# Shaping an antibody interface against a bacterial carrier domain

The target is a carrier domain-containing protein from Acidithiobacillus ferrivorans, and the binder is an antibody Fv.

Target sequence: MSIPEDLRTTVLTSVANFLGGNPAAIKPESNLEEDLQLDSTDIVDIFVDLEKKLKISLTGVKFADLKTVNGLIEAVAARMPELLA

Starting Fv: VH: QVQLVQSGAEVKETGESLNISCKVSGNSSTYQFISWVRQMPGNGLEWMGRIYLEDSETNYRPSFQGHVTISADKSTSTAYLQWRSLKASDTAMYYCARSYRRTKESYGPFPPLDIWGQGTMVTVSS VL: EIVMTQSPLTLPVTPGAPASISCRSSQSLPEYLDLSFLDWYLQKPGQSPQLLIYLASIRFSGVPDRFSGSGSGTDFTLKISRVEAEDVGVYYCMQRDTGYDFGQGTRLEIK

This is the structural model for those sequences.
């Protein structure tokens, strides 16, 4: 089951908002802290924003599991109801 | 590097007005909030409210709503705490403290108070 | 508004000994990414408060590793493995999930 492009775009847009940049310029392999310089507070804010936008619960996702932008996308996709079948 | 510099100590009488300030100096590329924190003599810390410097949007602790006014002047990067009529119970040390976010709009918890001013002692005699 | 209750209110400690400070919230603090929005501040004598621990367990920049924080829900703990003279002051917990609410403070003293 592939991750929908609109979901990837939603996650990238949320990250880009915190960076003040273009979603298209963010590489999926980028490290959230080391490459994008997002601290733990920023990452929580992105996380809560995504919960609200997507109307999902990200309960059980751990900070240590969110290393890269792809890691964030995958964590969100794992909690989307239509992707859990 | 961000620093918060507060106005000097004040000795006032009951019924007088007062405006104390907190100037933010240094470069910042983030959305900064300034909180005011009261410390009454011999007591702990009590958050009063905060203001977003750019547009003066404020949040007050309900118990302080209507008793003080928090304002800002973005052209000078200065926040203010104001009383129209001081009471003896306003005698306290007042700190300003900074918090920030990368975006103004967030549904998440408040950010930490990572930088503090030196404090302004306000003494109100009856 | 969340009431934060610290104990003890005064903590005399022999130099080099461990110290433990408790902070209890009046309601459970929700977790985000298994992080609790509970910070610890130190106010040394005559100084402004300074951030010590954030997110219950993460040391702020420059804070020695003898300081550690733990806890979740309603119960949080700050520990100092070996108290030094420079650690004297008042320690405050603060919740920041909804607004900011400080505990009443714990005065750490060297005896």
């Amino acid at each position: 089951m592939s991750i929908p492009e609109d979901l990837r775009t939603t996650v990238l847009t949320s990250v880009a908002n915190f960076l003040g940049g273009n979603p298209a310029a963010i590489k999926p392999e980028s490290n959230l802290e080391e490459d994008l310089q997002l601290d733990s507070t920023d990452i929580v804010d992105i996380f809560v924003d995504l919960e609200k936008k997507l109307k999902i619960s990200l309960t059980g996702v751990k900070f240590a599991d969110l290393k890269t932008v792809n890691g964030l996308i995958e964590a969100v996709a794992a909690r989307m109801p239509e992707l859990l079948a | 590097q961000v620093q918060l510099v507060q106005s000097g100590a004040e000795v006032k009488e009951t019924g007088e007005s007062l405006n104390i300030s907190c100037k933010v100096s240094g470069n910042s590329s983030t959305y900064q909030f300034i909180s005011w924190v009261r410390q009454m003599p011999g007591n702990g810390l009590e958050w009063m409210g905060r203001i977003y410097l750019e547009d003066s949007e404020t949040n007050y602790r309900p118990s302080f709503q209507g008793h003080v006014t928090i304002s800002a002047d973005k052209s000078t990067s200065t926040a203010y705490l104001q009383w129209r009529s001081l009471k003896a119970s306003d005698t306290a040390m007042y700190y300003c403290a900074r918090s920030y976010r990368r975006t103004k709009e967030s549904y998440g918890p408040f950010p930490p108070l990572d930088i503090w001013g030196q404090g302004t002692m306000v003494t109100v005699s009856s | 508004e969340i009431v934060m209750t610290q104990s003890p209110l005064t903590l005399p400690v022999t130099p080099g000994a461990p110290a433990s400070i408790s902070c209890r919230s009046s309601q459970s603090l929700p977790e985000y990414l298994d992080l609790s929005f509970l910070d610890w501040y130190l106010q040394k004598p005559g100084q402004s408060p300074q951030l010590l621990i954030y997110l219950a367990s993460i040391r702020f920049s420059g804070v020695p590793d003898r300081f550690s924080g733990s806890g979740s829900g309603t119960d949080f703990t700050l520990k100092i493995s070996r108290v030094e003279a420079e650690d004297v002051g008042v320690y405050y917990c603060m919740q920041r999930d909804t607004g900011y609410d400080f505990g009443q403070g714990t005065r750490l003293e060297i005896k």

The site centers on an aspartate-rich helix running from Ser40 to Lys52, flanked by Phe18 and Phe63. Numbering is sequential along each chain, following no antibody scheme. All structures and binding effects are computed, and none has been tested experimentally. Each design is compared with the parent sequence, the best one so far.

## CDR-H3 and the central helix

The first design combines heavy-chain R101M and R102Y with light-chain R96H. Arg101 forms a salt bridge with target Asp45. Arg102 forms one with Asp42, packs against Phe18 and Leu38, and hydrogen-bonds to the Gln37 backbone, while Arg96 grazes Thr41. Predicted affinity is far lower than the parent's. No reliable pose emerges, plausibly because two salt bridges disappear.

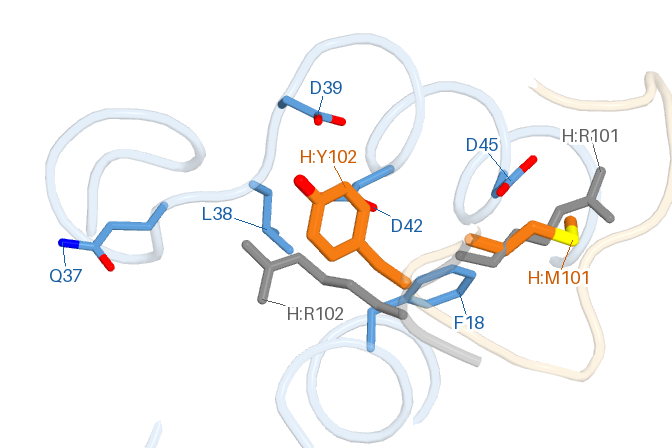
Heavy-chain R101M and R102Y are overlaid on the parent pose near Phe18, Asp42 and Asp45, with old side chains gray, new ones orange and target residues blue. Only one of the repeated predictions is pictured each time, with dashes for its possible hydrogen bonds; the text goes by what most predictions agree on, which may be fewer bonds.

Heavy-chain G108N and light-chain Y32L replace a glycine skimming target Asp45 and Val48 and a tyrosine resting on Val44 and Val48. Modeled affinity moves downward. The complex is uncertain, though a side chain at 108 may crowd the helix.

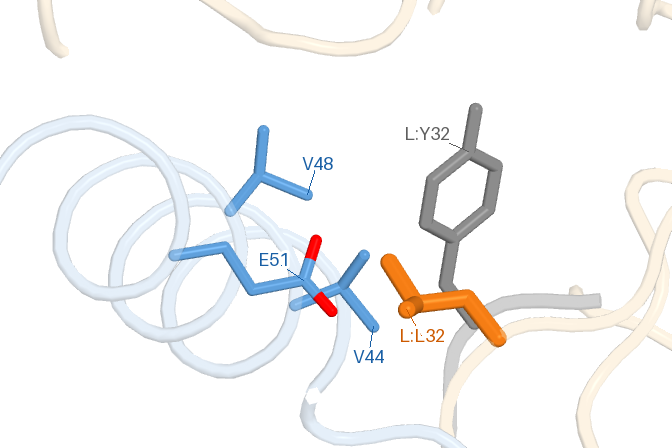
Light-chain Y32L is shown beside target Val44, Val48 and Glu51.

Heavy-chain Y107K and G108E come with light-chain L55I. Tyr107 lies against target Asp49 and Lys52, Gly108 skims the helix, and Leu55 brushes Ser40. Computed affinity goes down. The placement is unclear, but Lys107 could repel Lys52, and Glu108 could repel Asp45.

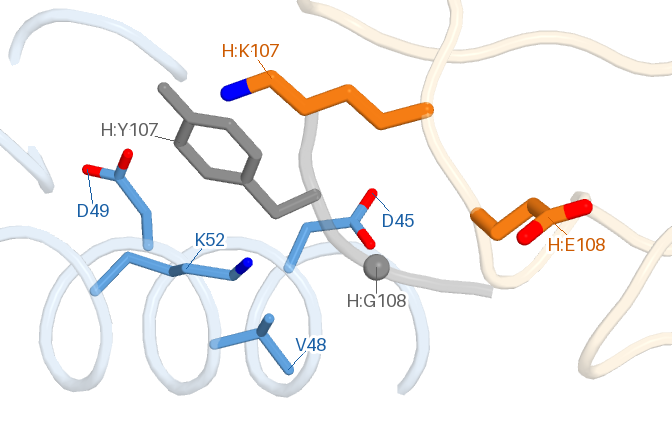
Heavy-chain Y107K and G108E are overlaid on the parent pose near Asp45, Asp49 and Lys52.

Heavy-chain T103V alters a contact with target Asn17 and Phe18, and Y107L one with Asp49 and Lys52. The predicted consequence is strengthened binding, and both substitutions enter the parent sequence. Val103 keeps its neighbors, Leu107 touches Lys52 and hydrogen-bonds to Asp49 through its backbone, and heavy-chain Ser106 settles against Asp45. Valine may suit the phenyl ring, or leucine may seat the loop better.

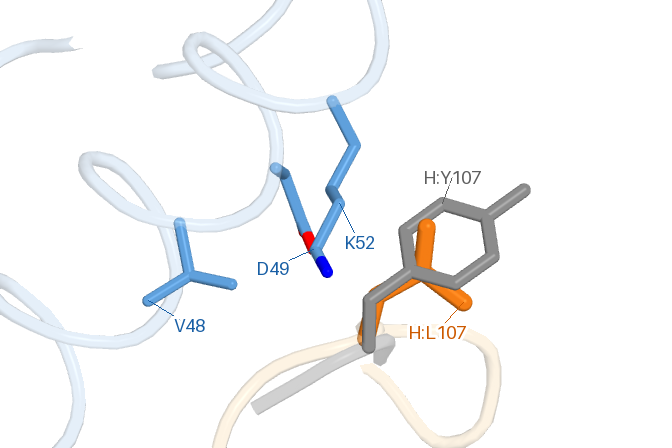
Heavy-chain Y107L is shown with target Val48, Asp49 and Lys52.

## Around Phe18, Ser40 and Asp42

Heavy-chain R102E, S106Y and P112L replace the arginine paired with target Asp42, a serine touching Asp45 and hydrogen-bonded to Asp49, and a proline grazing Thr41. They leave the Fv a much weaker predicted binder. No dependable complex results, and a carboxylate facing Asp42 is a likely contributor.

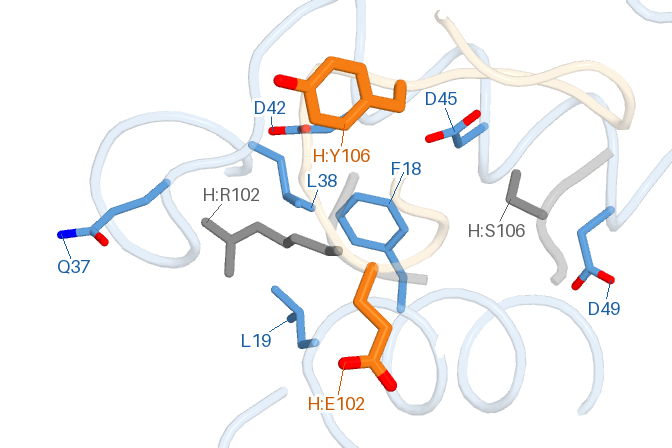
Heavy-chain R102E and S106Y are shown near target Phe18, Asp42, Asp45 and Asp49.

Heavy-chain G108H and P109Y join light-chain L55Q. The old residues lightly touch the target: Gly108 at Asp45 and Val48, Pro109 at Val44 and Asp45, and Leu55 at Ser40. The combination reduces expected affinity. Gln55 hydrogen-bonds to Ser40 and Thr41, and Tyr109 meets Asp45, but His108 finds no stable partner. Heavy-chain Ser106 and Leu107 lose packing, perhaps because the loop needs glycine, whose every replacement accompanies a predicted decline.

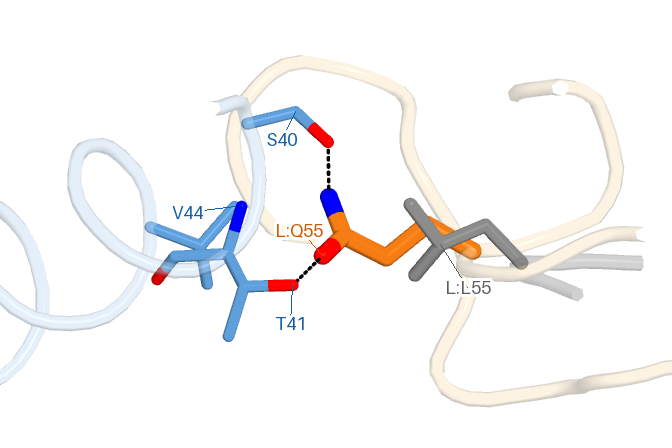
Light-chain L55Q is shown beside target Ser40, Thr41 and Val44.

Heavy-chain R102K and V103A change two contacts with target Phe18, while light-chain L55F enlarges the residue brushing Ser40. Predicted affinity is about the same, and the parent stays. Lys102 retains the Asp42 salt bridge and Gln37 hydrogen bond, Ala103 still touches Asn17 and Phe18, and Phe55 covers Ser40, Thr41 and Val44. Positive charge at 102 seems to matter more than exact shape.

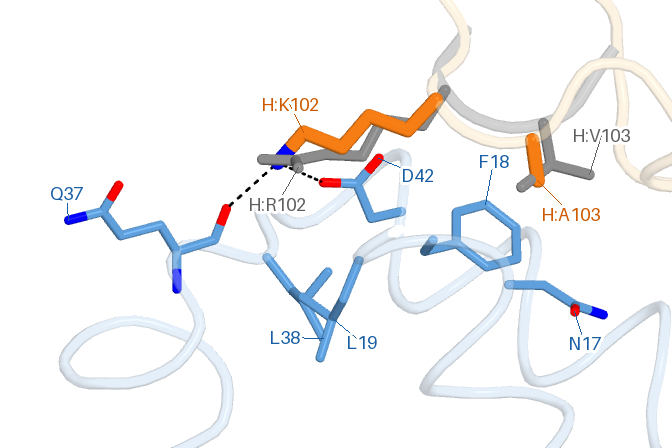
Heavy-chain R102K and V103A are shown with target Asn17, Phe18, Gln37 and Asp42.

Heavy-chain R102F and S106P replace the partners of target Asp42 and Asp49. Modeled affinity moves sharply downward. The Fv cannot be placed with confidence. Phenylalanine cannot form a salt bridge, and proline lacks serine's hydroxyl and constrains the backbone, so either could contribute.

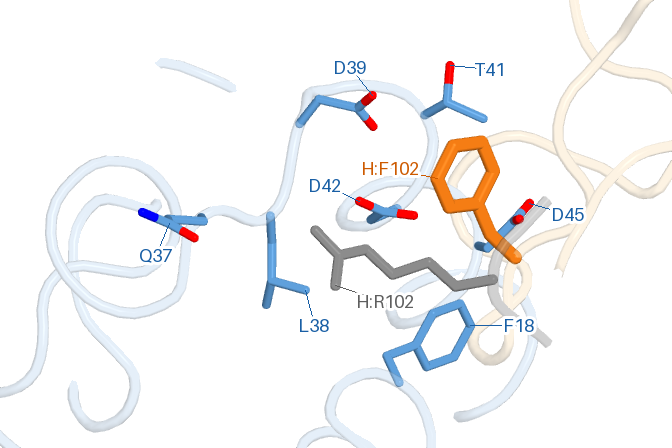
Heavy-chain R102F is overlaid on the parent pose near Phe18, Leu38 and Asp42.

## The carboxylates from Asp39 to Glu51

Heavy-chain Y100R accompanies light-chain Y32R and Y54L. Tyr100 has no persistent contact, Tyr32 rests on target Val48, and framework Tyr54 grazes Ser40. Computed affinity goes up, and all three are carried forward. Arg100 bridges to Asp39 and Asp42, Arg32 pairs with Glu51 while still covering Val48, and Leu54 remains peripheral. Better charge matching probably helps, although the contributions cannot be separated.

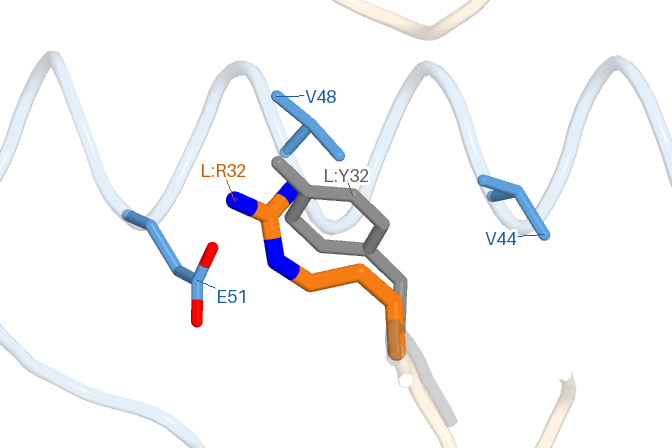
Light-chain Y32R is shown with target Val44, Val48 and Glu51.

Heavy-chain S106D joins light-chain R32E and L35T. Ser106 hydrogen-bonds to target Asp45 and Asp49, Arg32 pairs with Glu51, and Leu35 contacts Phe63. The expected consequence is greatly weakened binding. The pose is unresolved, but both new carboxylates would face acidic residues, suggesting repulsion.

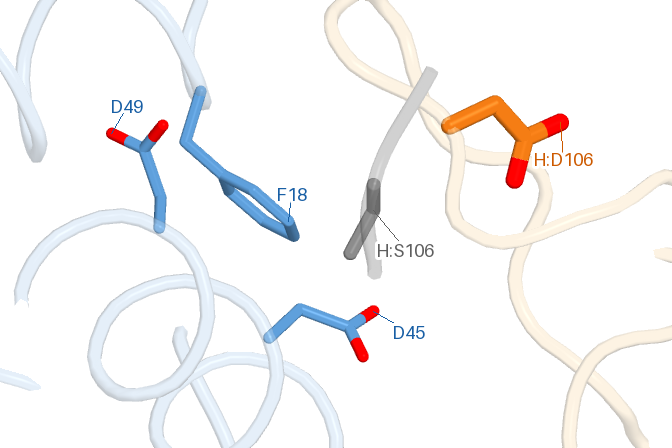
Heavy-chain S106D is shown near target Phe18, Asp45 and Asp49.

Heavy-chain P109Y replaces a proline now packed against target Val44, and light-chain D97S changes a residue without steady contact. They leave the Fv a stronger predicted binder and become part of the parent. Tyr109 hydrogen-bonds to Asp45 and packs against it and Val48, as heavy-chain Leu107 now does, although heavy-chain Arg101 loses its salt bridge. Ser97 stays unengaged but removes a negative charge. The earlier decline with P109Y may therefore reflect its companion substitutions.

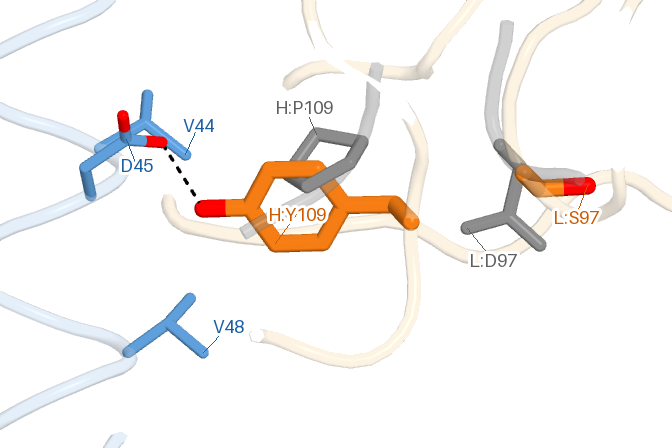
Heavy-chain P109Y and light-chain D97S are shown with target Val44, Asp45 and Val48.

Heavy-chain L107Y and Y109R change two residues covering target Asp45 and Val48. The pair greatly reduces modeled affinity. No convincing pose explains why, but an acidic neighborhood apparently does not guarantee a gain from adding arginine.

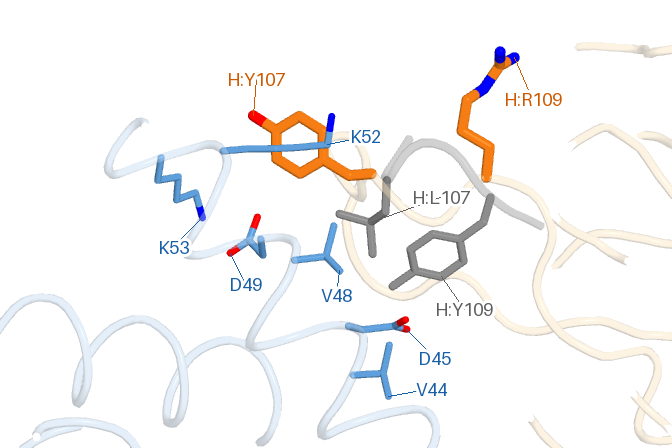
Heavy-chain L107Y and Y109R are overlaid on the parent pose near Asp45, Val48, Asp49 and Lys52.

Heavy-chain R100K changes the partner of target Asp39 and Asp42, and light-chain F37V shrinks a contact with Val44. Predicted affinity is far lower. The pose shifts: Lys100 pairs only with Asp42, Val37 loses contact, and heavy-chain Asp114 approaches the like-charged Asp39. Arginine's broad guanidinium and phenylalanine's reach may both help hold the orientation.

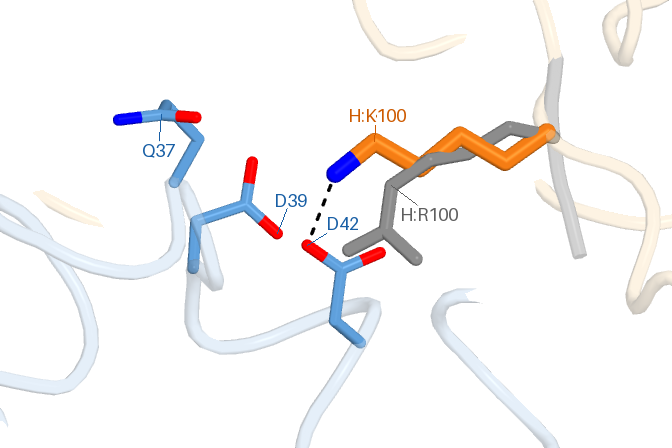
Heavy-chain R100K is shown near Gln37, Asp39 and Asp42, with the parent binder overlaid on the new pose.

Heavy-chain E105V and F110G alter two residues with no lasting target contact. Computed affinity moves upward, and the parent takes both. Val105 only brushes Asp49 and Gly110 stays unengaged, but heavy-chain Arg101 regains Asp45, and Arg102 regains Gln37 and Leu38. The benefit may be indirect, through reduced negative charge or a more accommodating loop.

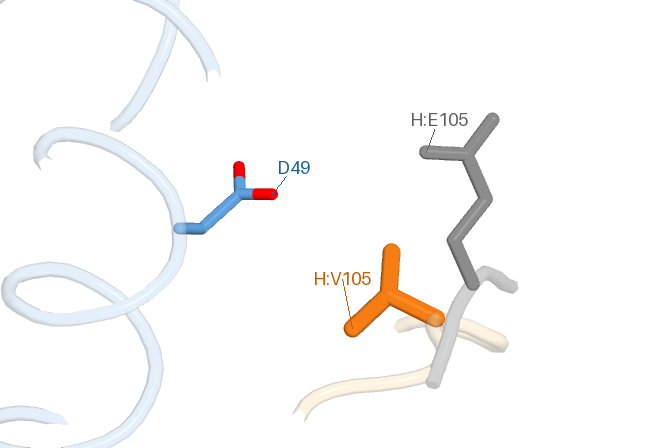
Heavy-chain E105V is shown beside target Asp49.

## CDR-L1 and the surface from Val44 to Phe63

Heavy-chain P112S and light-chain R96F replace residues grazing target Thr41, while light-chain R32Y replaces the partner of Glu51. Expected affinity drops steeply. Tyr32 packs against Val48 and hydrogen-bonds to Glu51, while Ser112 and Phe96 make no steady contact. The lost salt bridge may contribute, though these modest contact changes hardly explain so large a fall.

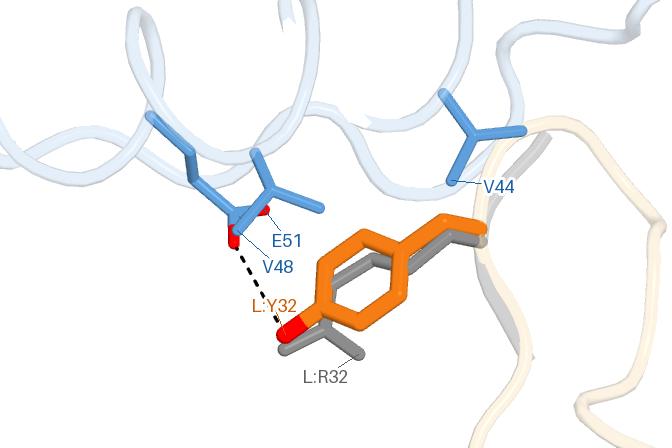
Light-chain R32Y is shown beside target Val44, Val48 and Glu51.

Heavy-chain R101N comes with light-chain D34V and L35Y. The old residues contact target Asp45, Lys62 and Phe63, respectively. The predicted consequence is severely weakened binding. No credible pose is found. Asparagine cannot preserve the salt bridge, valine removes a favorable charge beside Lys62, and tyrosine might crowd Phe63.

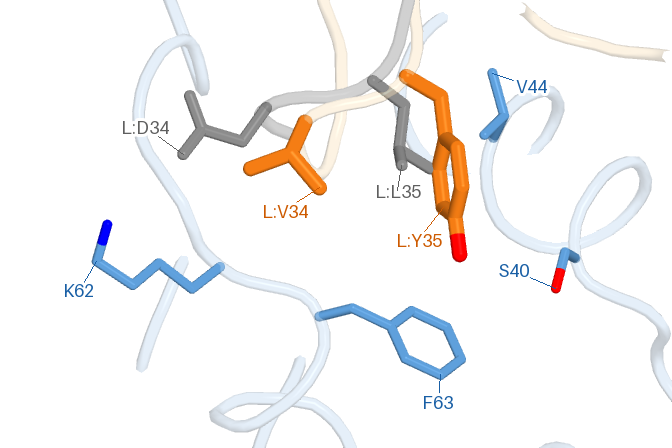
Light-chain D34V and L35Y are shown near target Lys62 and Phe63.

Heavy-chain S106G and P112N join light-chain L33F. Ser106 now has a backbone hydrogen bond with target Lys52, and Pro112 grazes Thr41. Leu33 nestles among Val44, Phe47, Val61, Lys62, Phe63 and Leu66, its backbone bonded to that of Phe63. The substitutions leave a far weaker predicted binder. The geometry is uncertain, but phenylalanine may overfill this pocket, and CDR-H3 may become too flexible.

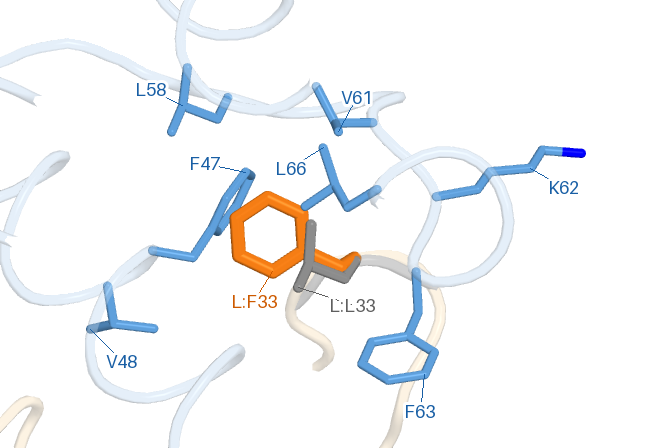
Light-chain L33F is overlaid on the parent pose near Phe47, Val61, Phe63 and Leu66.

Heavy-chain Y109P and light-chain R32Y and L54Y restore three starting residues. Tyr109 hydrogen-bonds to target Asp45, Arg32 pairs with Glu51, and Leu54 skims Ser40 and Thr41. The reversions strongly reduce modeled affinity. Pro109 packs against Val44, Tyr32 against Val44 and Val48, and Tyr54 grazes Ser40. This packing apparently cannot replace the lost polar interactions.

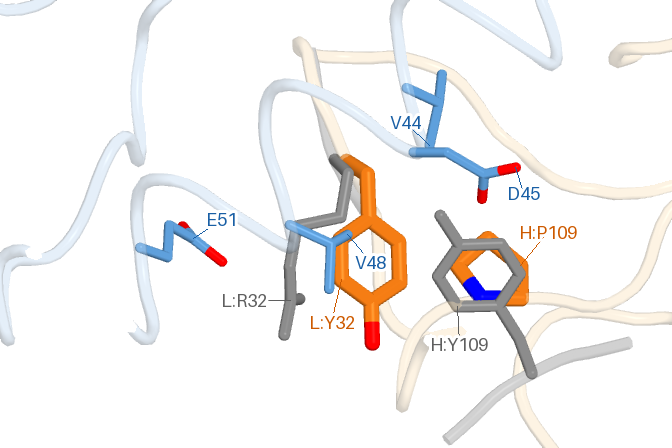
Light-chain R32Y and heavy-chain Y109P are shown with target Val44, Asp45, Val48 and Glu51.

## What the target wants

The best design carries heavy-chain Y100R, T103V, E105V, Y107L, P109Y and F110G, plus light-chain Y32R, Y54L and D97S. It is predicted to bind far better than the starting Fv, with a confidently modeled interface.

Final Fv: VH: QVQLVQSGAEVKETGESLNISCKVSGNSSTYQFISWVRQMPGNGLEWMGRIYLEDSETNYRPSFQGHVTISADKSTSTAYLQWRSLKASDTAMYYCARSRRRVKVSLGYGPPLDIWGQGTMVTVSS VL: EIVMTQSPLTLPVTPGAPASISCRSSQSLPERLDLSFLDWYLQKPGQSPQLLILLASIRFSGVPDRFSGSGSGTDFTLKISRVEAEDVGVYYCMQRSTGYDFGQGTRLEIK

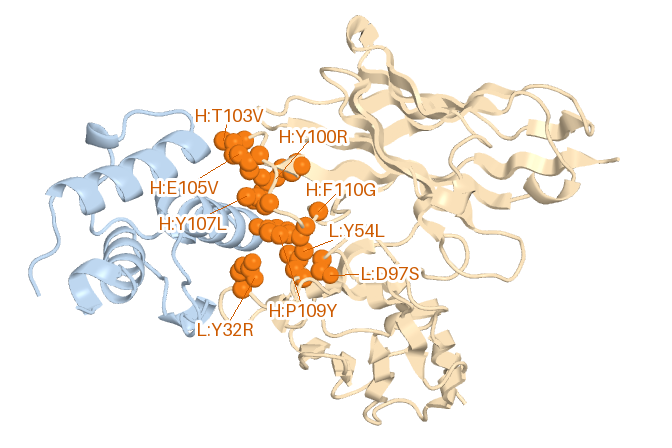
The final complex shows the target in pale blue, the binder in pale orange, and side chains differing from the start as orange spheres.

The predictions favor positive charges placed against specific carboxylates. Heavy-chain Arg100 serves target Asp39 and Asp42, Arg101 serves Asp45, and Arg102 serves Asp42, where lysine also appears tolerable. Light-chain Arg32 pairs with Glu51.

They also favor well-fitted nonpolar contacts: light-chain Leu33 in the pocket by Phe47, Leu35 on Phe63 and Phe37 on Val44, with a small heavy-chain residue at 103 against Phe18. Heavy-chain Leu107 and Tyr109 cover Val48, and the tyrosine adds a hydrogen bond to Asp45.

The predictions argue against placing acids opposite the helix's carboxylates, neutralizing the paired arginines, or replacing heavy-chain Ser106, Gly108 or Pro112. Because the substitutions always come in groups, these single-position preferences remain inferences.